# Substitutions in a minibinder against a DUF1805 domain-containing protein

The target is a DUF1805 domain-containing protein from the PVC group.

Target sequence: MGFPETTRSDPSTPNATAMQGSRMNAPLPTTTHRDLTFDNGSAIGLAHRWQGGQYCSILTAYGIVGCGIYDIETPTEFGQAIAIARGTPSRPLCEPEDLFEARIVDLTPKAAEAGITIGMTGREAVERMLIAGRKSG

Starting binder sequence: SLYLNPNGVAVLHSKEELLEFAEKNPELADDLLSKIDEIVEAREEIIEKDDEGGYRTFEIKDKSGKKYNVNVYKRFYSIIKQ

Co-folded model of the target and the binder:
């Protein structure tokens, strides 16, 4: 889930000069990578968009809060903390910030060890991961 | 773990681990054991329905009256102080 920053003002049909000036080789999928600040530390927000798909996530040292494209079974086998948030048709998960108010609908045991539960917001889940990551010292 | 970790959480993977948790944490044992059949059945129902993201929550109390949630997921249980 996620869209280019310019989607709402989409320049896909610019005037002739603007179209020529903005035309490039076949466009690559888009990505977003940015620092996010929370009460208990910092995390990395990611978003990826491609033809037919998009997804976003928030990465901490402890684990990941991600959209519905993330898996649970394999990360569980490797002892990884993943918590999956769900969007809605009216509020799809496109940018990392969309995860803040989305609700957790599934998680690995390692994520549960941080105190994350189903129904928690993505923001709360990230805060729990940041707290848990600090206890490794 | 068969004990609450530094975050106040125990993650348990079977009825046997719930029973061992009760042995290791006697202040919670009575209330946990009184509900253990319902807790285990809840997980069996989630598995039987193949309900991805399905869950149930039960409340238990220790002898001092402190409240804990027993969260039941398809693949494990967690116990966490409210």
């Amino acid at each position: 889930m996620g869209f280019p920053e310019t989607t709402r003002s989409d320049p896909s049909t610019p005037n002739a000069t603007a179209m020529q000036g903005s035309r490039m080789n076949a466009p690559l999928p888009t990505t977003t990578h940015r620092d996010l600040t929370f009460d208990n530390g910092s995390a990395i927000g990611l978003a990826h968009r491609w033809q037919g798909g998009q997804y976003c996530s928030i990465l901490t040292a402890y684990g990941i809060v991600g959209c519905g494209i993330y898996d649970i079974e394999t990360p569980t086998e490797f002892g990884q903390a993943i918590a999956i948030a769900r969007g809605t048709p009216s509020r799809p998960l496109c940018e990392p910030e969309d995860l803040f108010e989305a609700r957790i609908v599934d998680l690995t045991p390692k994520a549960a060890e941080a105190g994350i539960t189903i129904g928690m917001t993505g923001r709360e889940a990230v805060e729990r991961m940041l707290i848990a990551g600090r206890k490794s010292g | 773990s068969l004990y609450l970790n530094p975050n106040g959480v125990a993650v348990l993977h079977s009825k046997e681990e719930l029973l061992e948790f009760a042995e290791k944490n006697p202040e919670l044992a009575d209330d946990l054991l009184s509900k253990i059949d319902e807790i285990v059945e809840a997980r069996e129902e989630i598995i039987e329905k193949d309900d991805e993201g399905g869950y149930r929550t039960f409340e238990i109390k220790d002898k001092s009256g402190k409240k804990y949630n027993v969260n039941v997921y398809k693949r494990f249980y967690s116990i966490i102080k409210q």

All structures and effects on binding are computational predictions, not measurements.

## Trial 1: E52R, Y73R

If E52R and Y73R are made, binding is likely to be far poorer. In the parent, E52 lies near the like-charged target D106, and Y73 rests against target L107 and I118. The variant cannot be placed reliably. Any relief of repulsion may be outweighed by bringing a charge onto that hydrophobic patch.

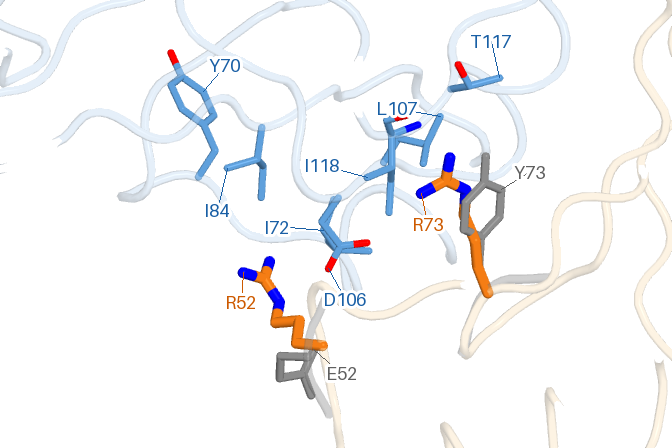
Y73R and E52R on the parent's pose, with old side chains gray, new ones orange and target residues, including D106, L107 and I118, blue. Throughout, dashed lines are the polar contacts of just the one model drawn; a bond that most other predictions lack is treated as absent in the text.

## Trial 2: N5H, F76I, I80Q

Introducing N5H, F76I and I80Q within the binding region is predicted to strongly disfavor binding. The parent's N5 hydrogen-bonds to the target E113 backbone, F76 covers target L107, T108, P109 and A112, and I80 meets target G115. With all three changed, no dependable binding mode emerges, and their effects cannot be separated.

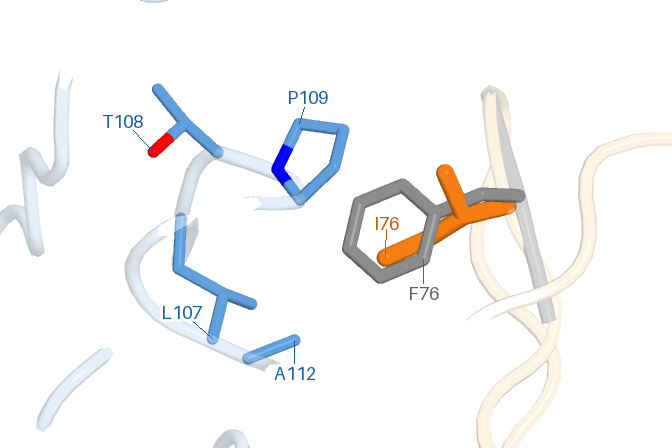
F76I on the parent's pose, with target L107, T108, P109 and A112.

## Trial 3: N71Q, F76H

N71Q with F76H makes predicted binding much weaker, leaving the binder's position uncertain. Since N71 only grazes target T117, the likelier cause is replacing F76 with a smaller, more polar ring against a largely nonpolar surface.

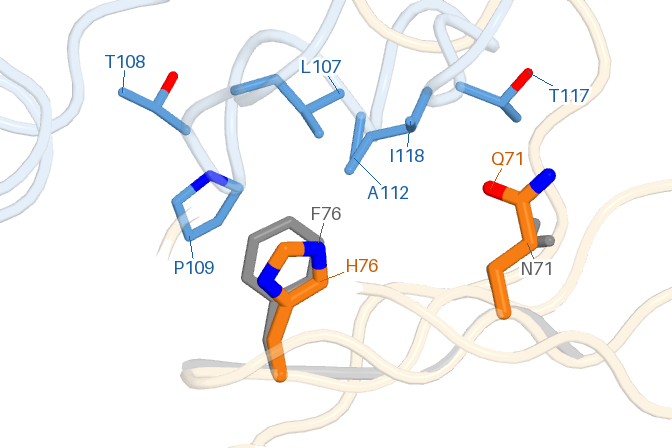
F76H and N71Q on the parent's pose, with target L107, P109 and T117.

## Trial 4: V11P, Y55F, N71D

For the V11P, Y55F and N71D variant, we expect binding to be far weaker than the parent's. Originally, V11 contacts target P109, A112 and E113, and Y55 contacts target I118. The variant has no well-defined placement, possibly because proline disrupts the binder's first strand.

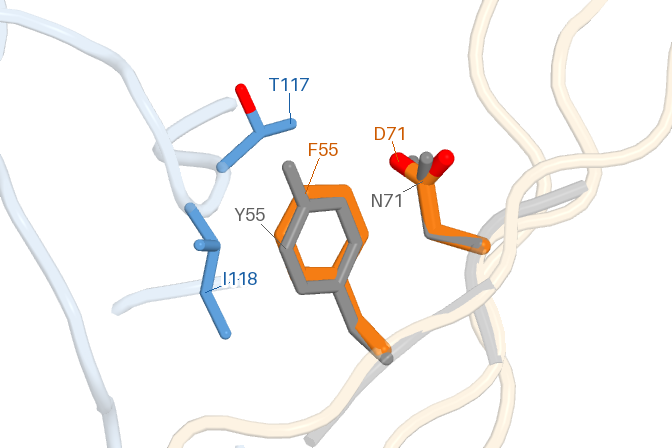
Y55F and N71D on the parent's pose, with target T117 and I118.

## Trial 5: Y55V, R75I

If Y55V and R75I are made, binding is likely to be poorer. V55 retains contact with target I118. Loop residue R75 only brushes target I72 and D106, whereas I75 lies against target T76 and P109. Binder V9 loses target E113, and the new packing apparently does not compensate.

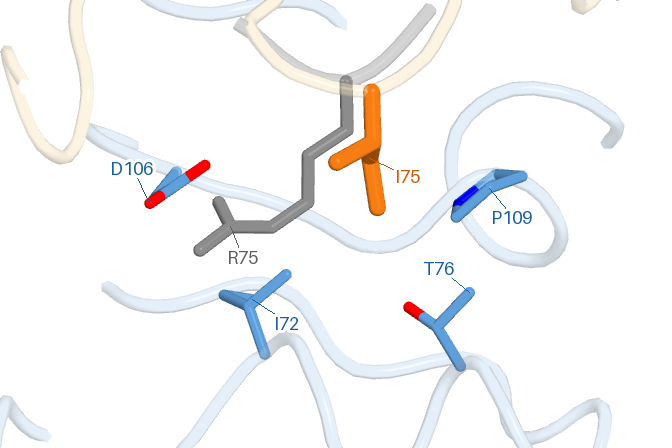
R75I with target I72, T76, D106 and P109.

## Trial 6: V11N, Y55V, F76T

V11N, Y55V and F76T within the binding region strongly disfavor modelled binding, and no reliable complex results. V11 and F76 both cover target P109 and A112 in the parent, so polar replacements plausibly dismantle a shared hydrophobic contact.

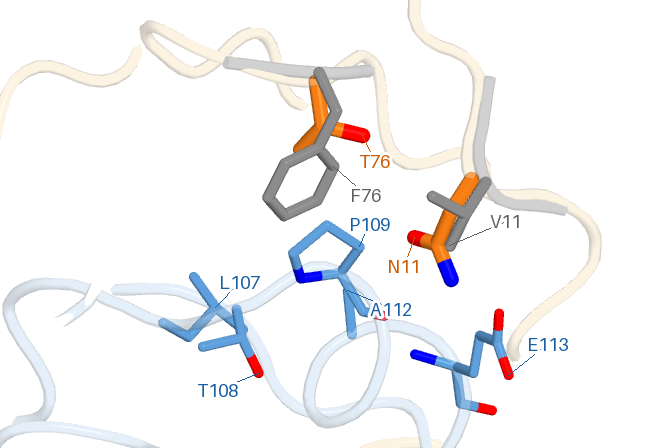
V11N and F76T on the parent's pose, with target P109, A112 and E113.

## Trial 7: N7L, A10V, R56P

N7L, A10V and R56P make predicted binding weaker. Loop residue N7 hydrogen-bonds to target K135 and the E113 backbone; L7 gives up both bonds, keeps target A114 and adds A132. Binder P6 loses its backbone hydrogen bond to target K135, although Y73 gains one to the target I118 backbone and R75 pairs with target D106. Neither binder position 10 nor 56 steadily touches the target, but proline may distort the second strand.

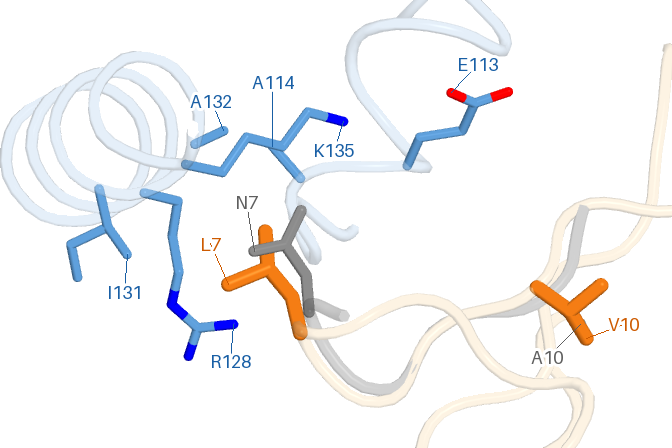
N7L and A10V with target E113, A114, A132 and K135.

## Trial 8: N5H, P6Q

For the N5H and P6Q variant, we expect much weaker binding than the parent's. The hydrogen bonds to target E113 and K135 disappear, and neither new residue makes lasting contact, suggesting that this binder loop loses its anchorage.

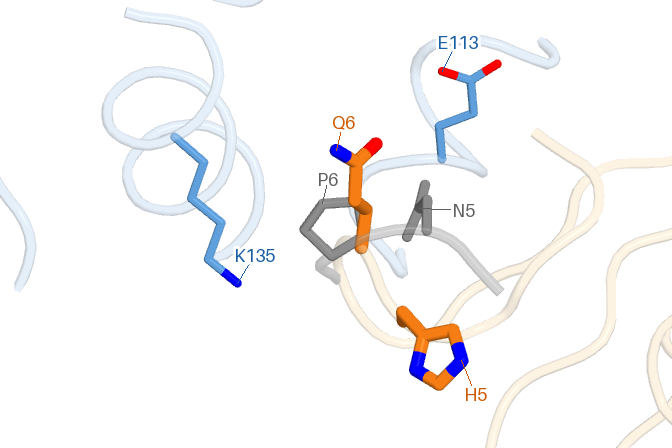
P6Q and N5H with target E113 and K135.

## Trial 9: N7L, A29K, K66T

If N7L, A29K and K66T are made, binding is likely to be better, and this variant becomes the parent. L7 nestles against target A114, A132 and K135, while the hydrogen bonds from N7 and P6 are lost. Binder positions 29 and 66 have no steady target contact. Leucine plausibly suits the alanine-lined surface, but N7L also appears in trial 7, so the accompanying substitutions matter.

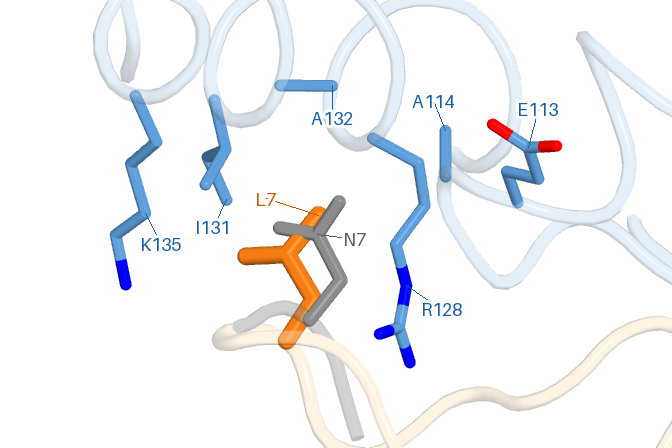
N7L with target A114, A132 and K135.

## Trial 10: L7Y, E52L, G53P

L7Y, E52L and G53P within the binding loops are predicted to strongly disfavor binding. Y7 keeps target A132 and K135 but loses A114, perhaps through excess bulk. L52 forfeits the salt bridge that E52 makes with target R86 in this parent. P53 gains packing against target V105, apparently too little to compensate.

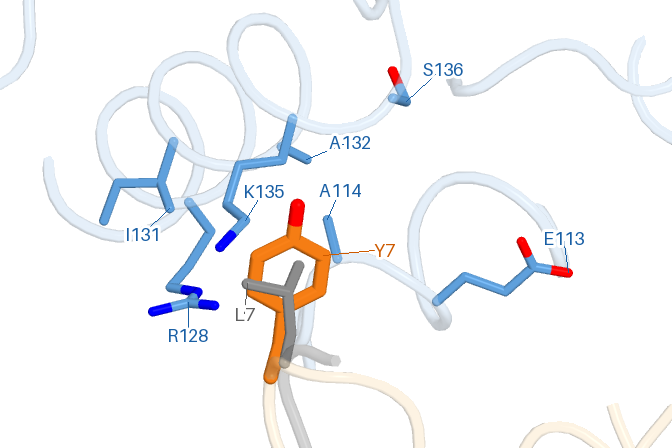
L7Y with target A114, A132 and K135.

## Trial 11: Y73T, I80K

Y73T with I80K makes computed binding weaker. T73 keeps target I118 but loses L107, while K80 exchanges contact with target G115 for proximity to target R128. Repulsion between these positive charges may outweigh new contacts from binder N71 and R75 to target T117 and D106, respectively.

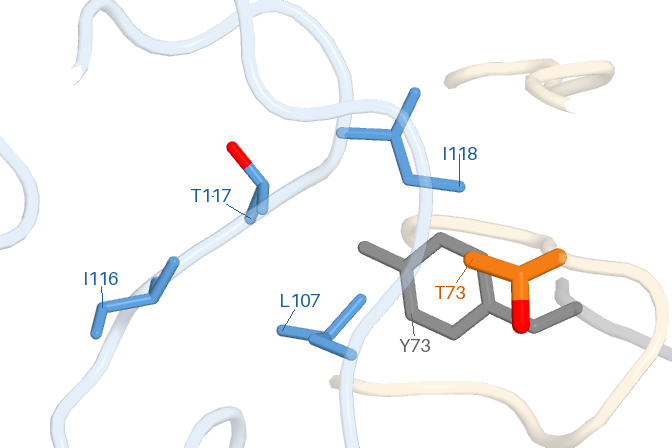
Y73T with target L107, T117 and I118.

## Trial 12: L7Y, N71H, F76K

For the L7Y, N71H and F76K variant, we expect binding far below the parent's, with no trustworthy pose. Lysine probably suits the nonpolar site of F76 poorly, although L7Y and N71H may also contribute.

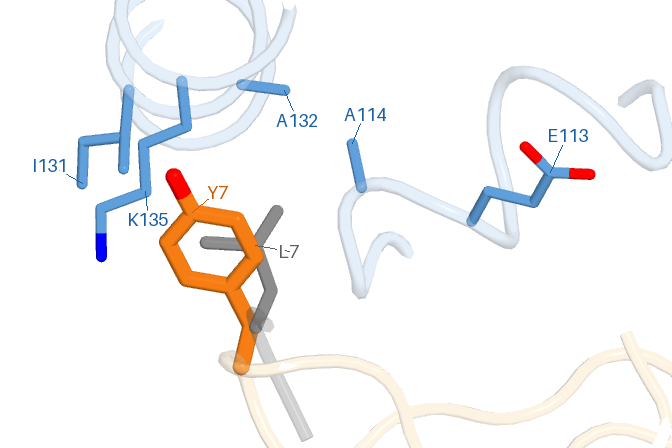
L7Y on the parent's pose, with target A114, A132 and K135.

## Trial 13: L12A, Y73T

If L12A and Y73T are made, binding is likely to be better, and both are carried forward. T73 again keeps only target I118, and binder position 12 makes no steady contact before or after. Target P109 passes from binder V11 to H13, E52 gains target V105, and N71 gains target T117. The contrast with trial 11 suggests that I80K is harmful, L12A is helpful, or both.

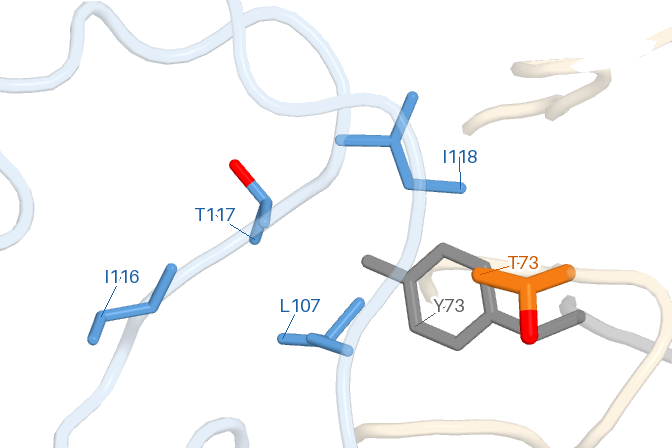
Y73T with target L107, I116, T117 and I118.

## Trial 14: N5S, H13R

N5S and H13R within the binding region disfavor predicted binding. R13 preserves the contact with target P109, but S5 loses the hydrogen bond to the target E113 backbone, and L7 loses target A114. Serine may be too short to secure this loop.

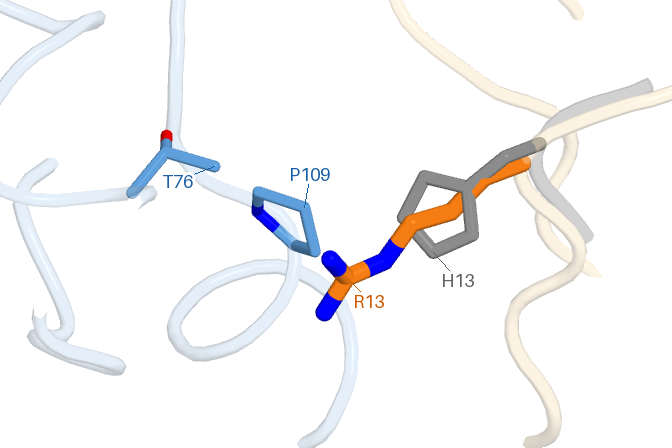
H13R with target T76 and P109.

## Trial 15: L7A, E52R, G53V

L7A, E52R and G53V make modelled binding much weaker. A7 loses the leucine's packing, and R52 pairs with target D106 but sits near the like-charged target R86, formerly E52's partner. Binder N71 also loses target T117. New contacts from V53 to target V105 and from V11 to target P109 seem insufficient to offset this.

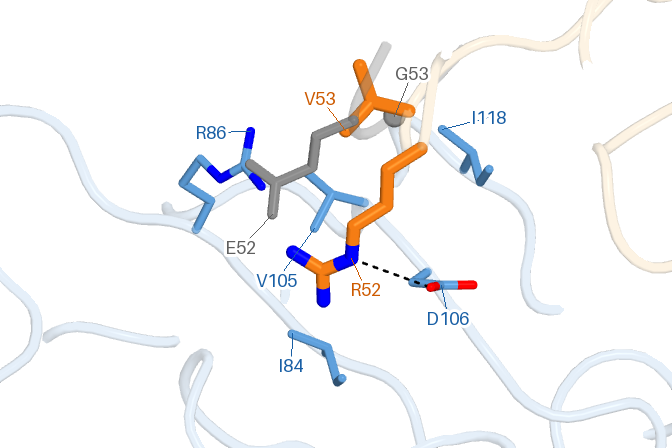
E52R and G53V with target R86, V105 and D106.

## Trial 16: E52L, R75K

For the E52L and R75K variant, we expect weaker binding than the parent's. L52 keeps target V105 but cannot pair with target R86. The parent's R75 lies against target I72 and forms salt bridges with target E73 and D106; K75 retains only the D106 bridge. Reduced charge pairing at either position could explain the decline.

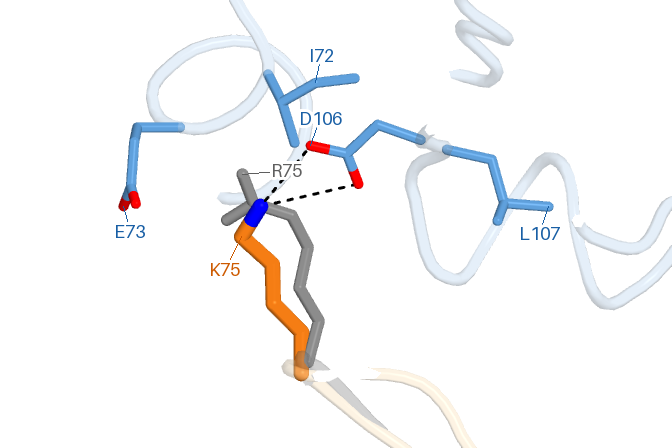
R75K with target I72, E73 and D106.

## Trial 17: V9M, R75I, F76L

If V9M, R75I and F76L are made, binding is likely to be far poorer, and the binder's placement becomes unreliable. V9M enlarges a side chain resting on target E113, R75I removes the charge facing target E73 and D106, and F76L removes the aromatic ring. Any of these may contribute.

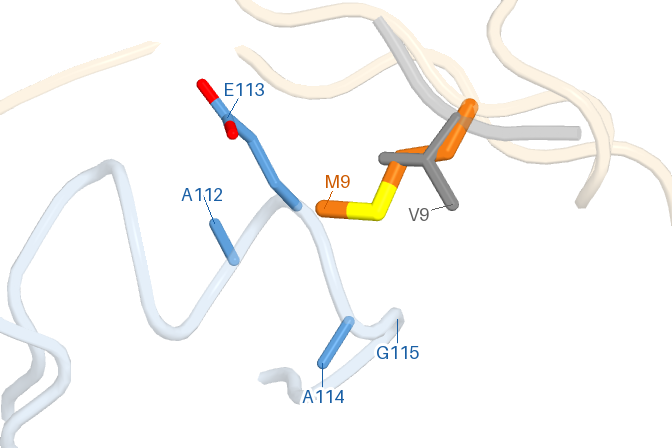
V9M on the parent's pose, with target A112, E113, A114 and G115.

## The resulting design and the target's preferences

The best design is that of trial 13, carrying N7L, L12A, A29K, K66T and Y73T. Its interface is confidently modelled, and it is predicted to bind far better than the starting binder.

Final binder sequence: SLYLNPLGVAVAHSKEELLEFAEKNPELKDDLLSKIDEIVEAREEIIEKDDEGGYRTFEIKDKSGTKYNVNVTKRFYSIIKQ

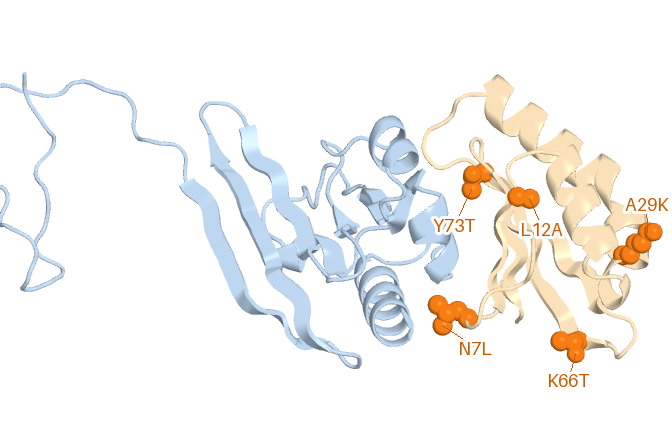
The final complex, with the target pale blue, the binder pale orange and substituted side chains as orange spheres.

The predictions favor nonpolar packing flanked by matched charges. Binder F76 covers target L107, T108, P109 and A112, with V9, V11 and H13 along the same target helix. Every variant replacing F76 fares far worse, though none changes it alone. Leucine appears to suit binder position 7, against target A114 and A132, while N5 supplies a hydrogen bond to the target backbone. Binder Y55 and T73 cover target I118, N71 meets target T117, and I80 meets target G115.

For charge pairing, the predictions favor glutamate at binder position 52, opposite target R86, and arginine at 75, opposite target E73 and D106. As far as combined substitutions allow a judgment, they argue against prolines in the binder's strands, polar residues at 11 or 76, tyrosine or alanine at 7, replacement of N5, and positive charge at 52 or 80.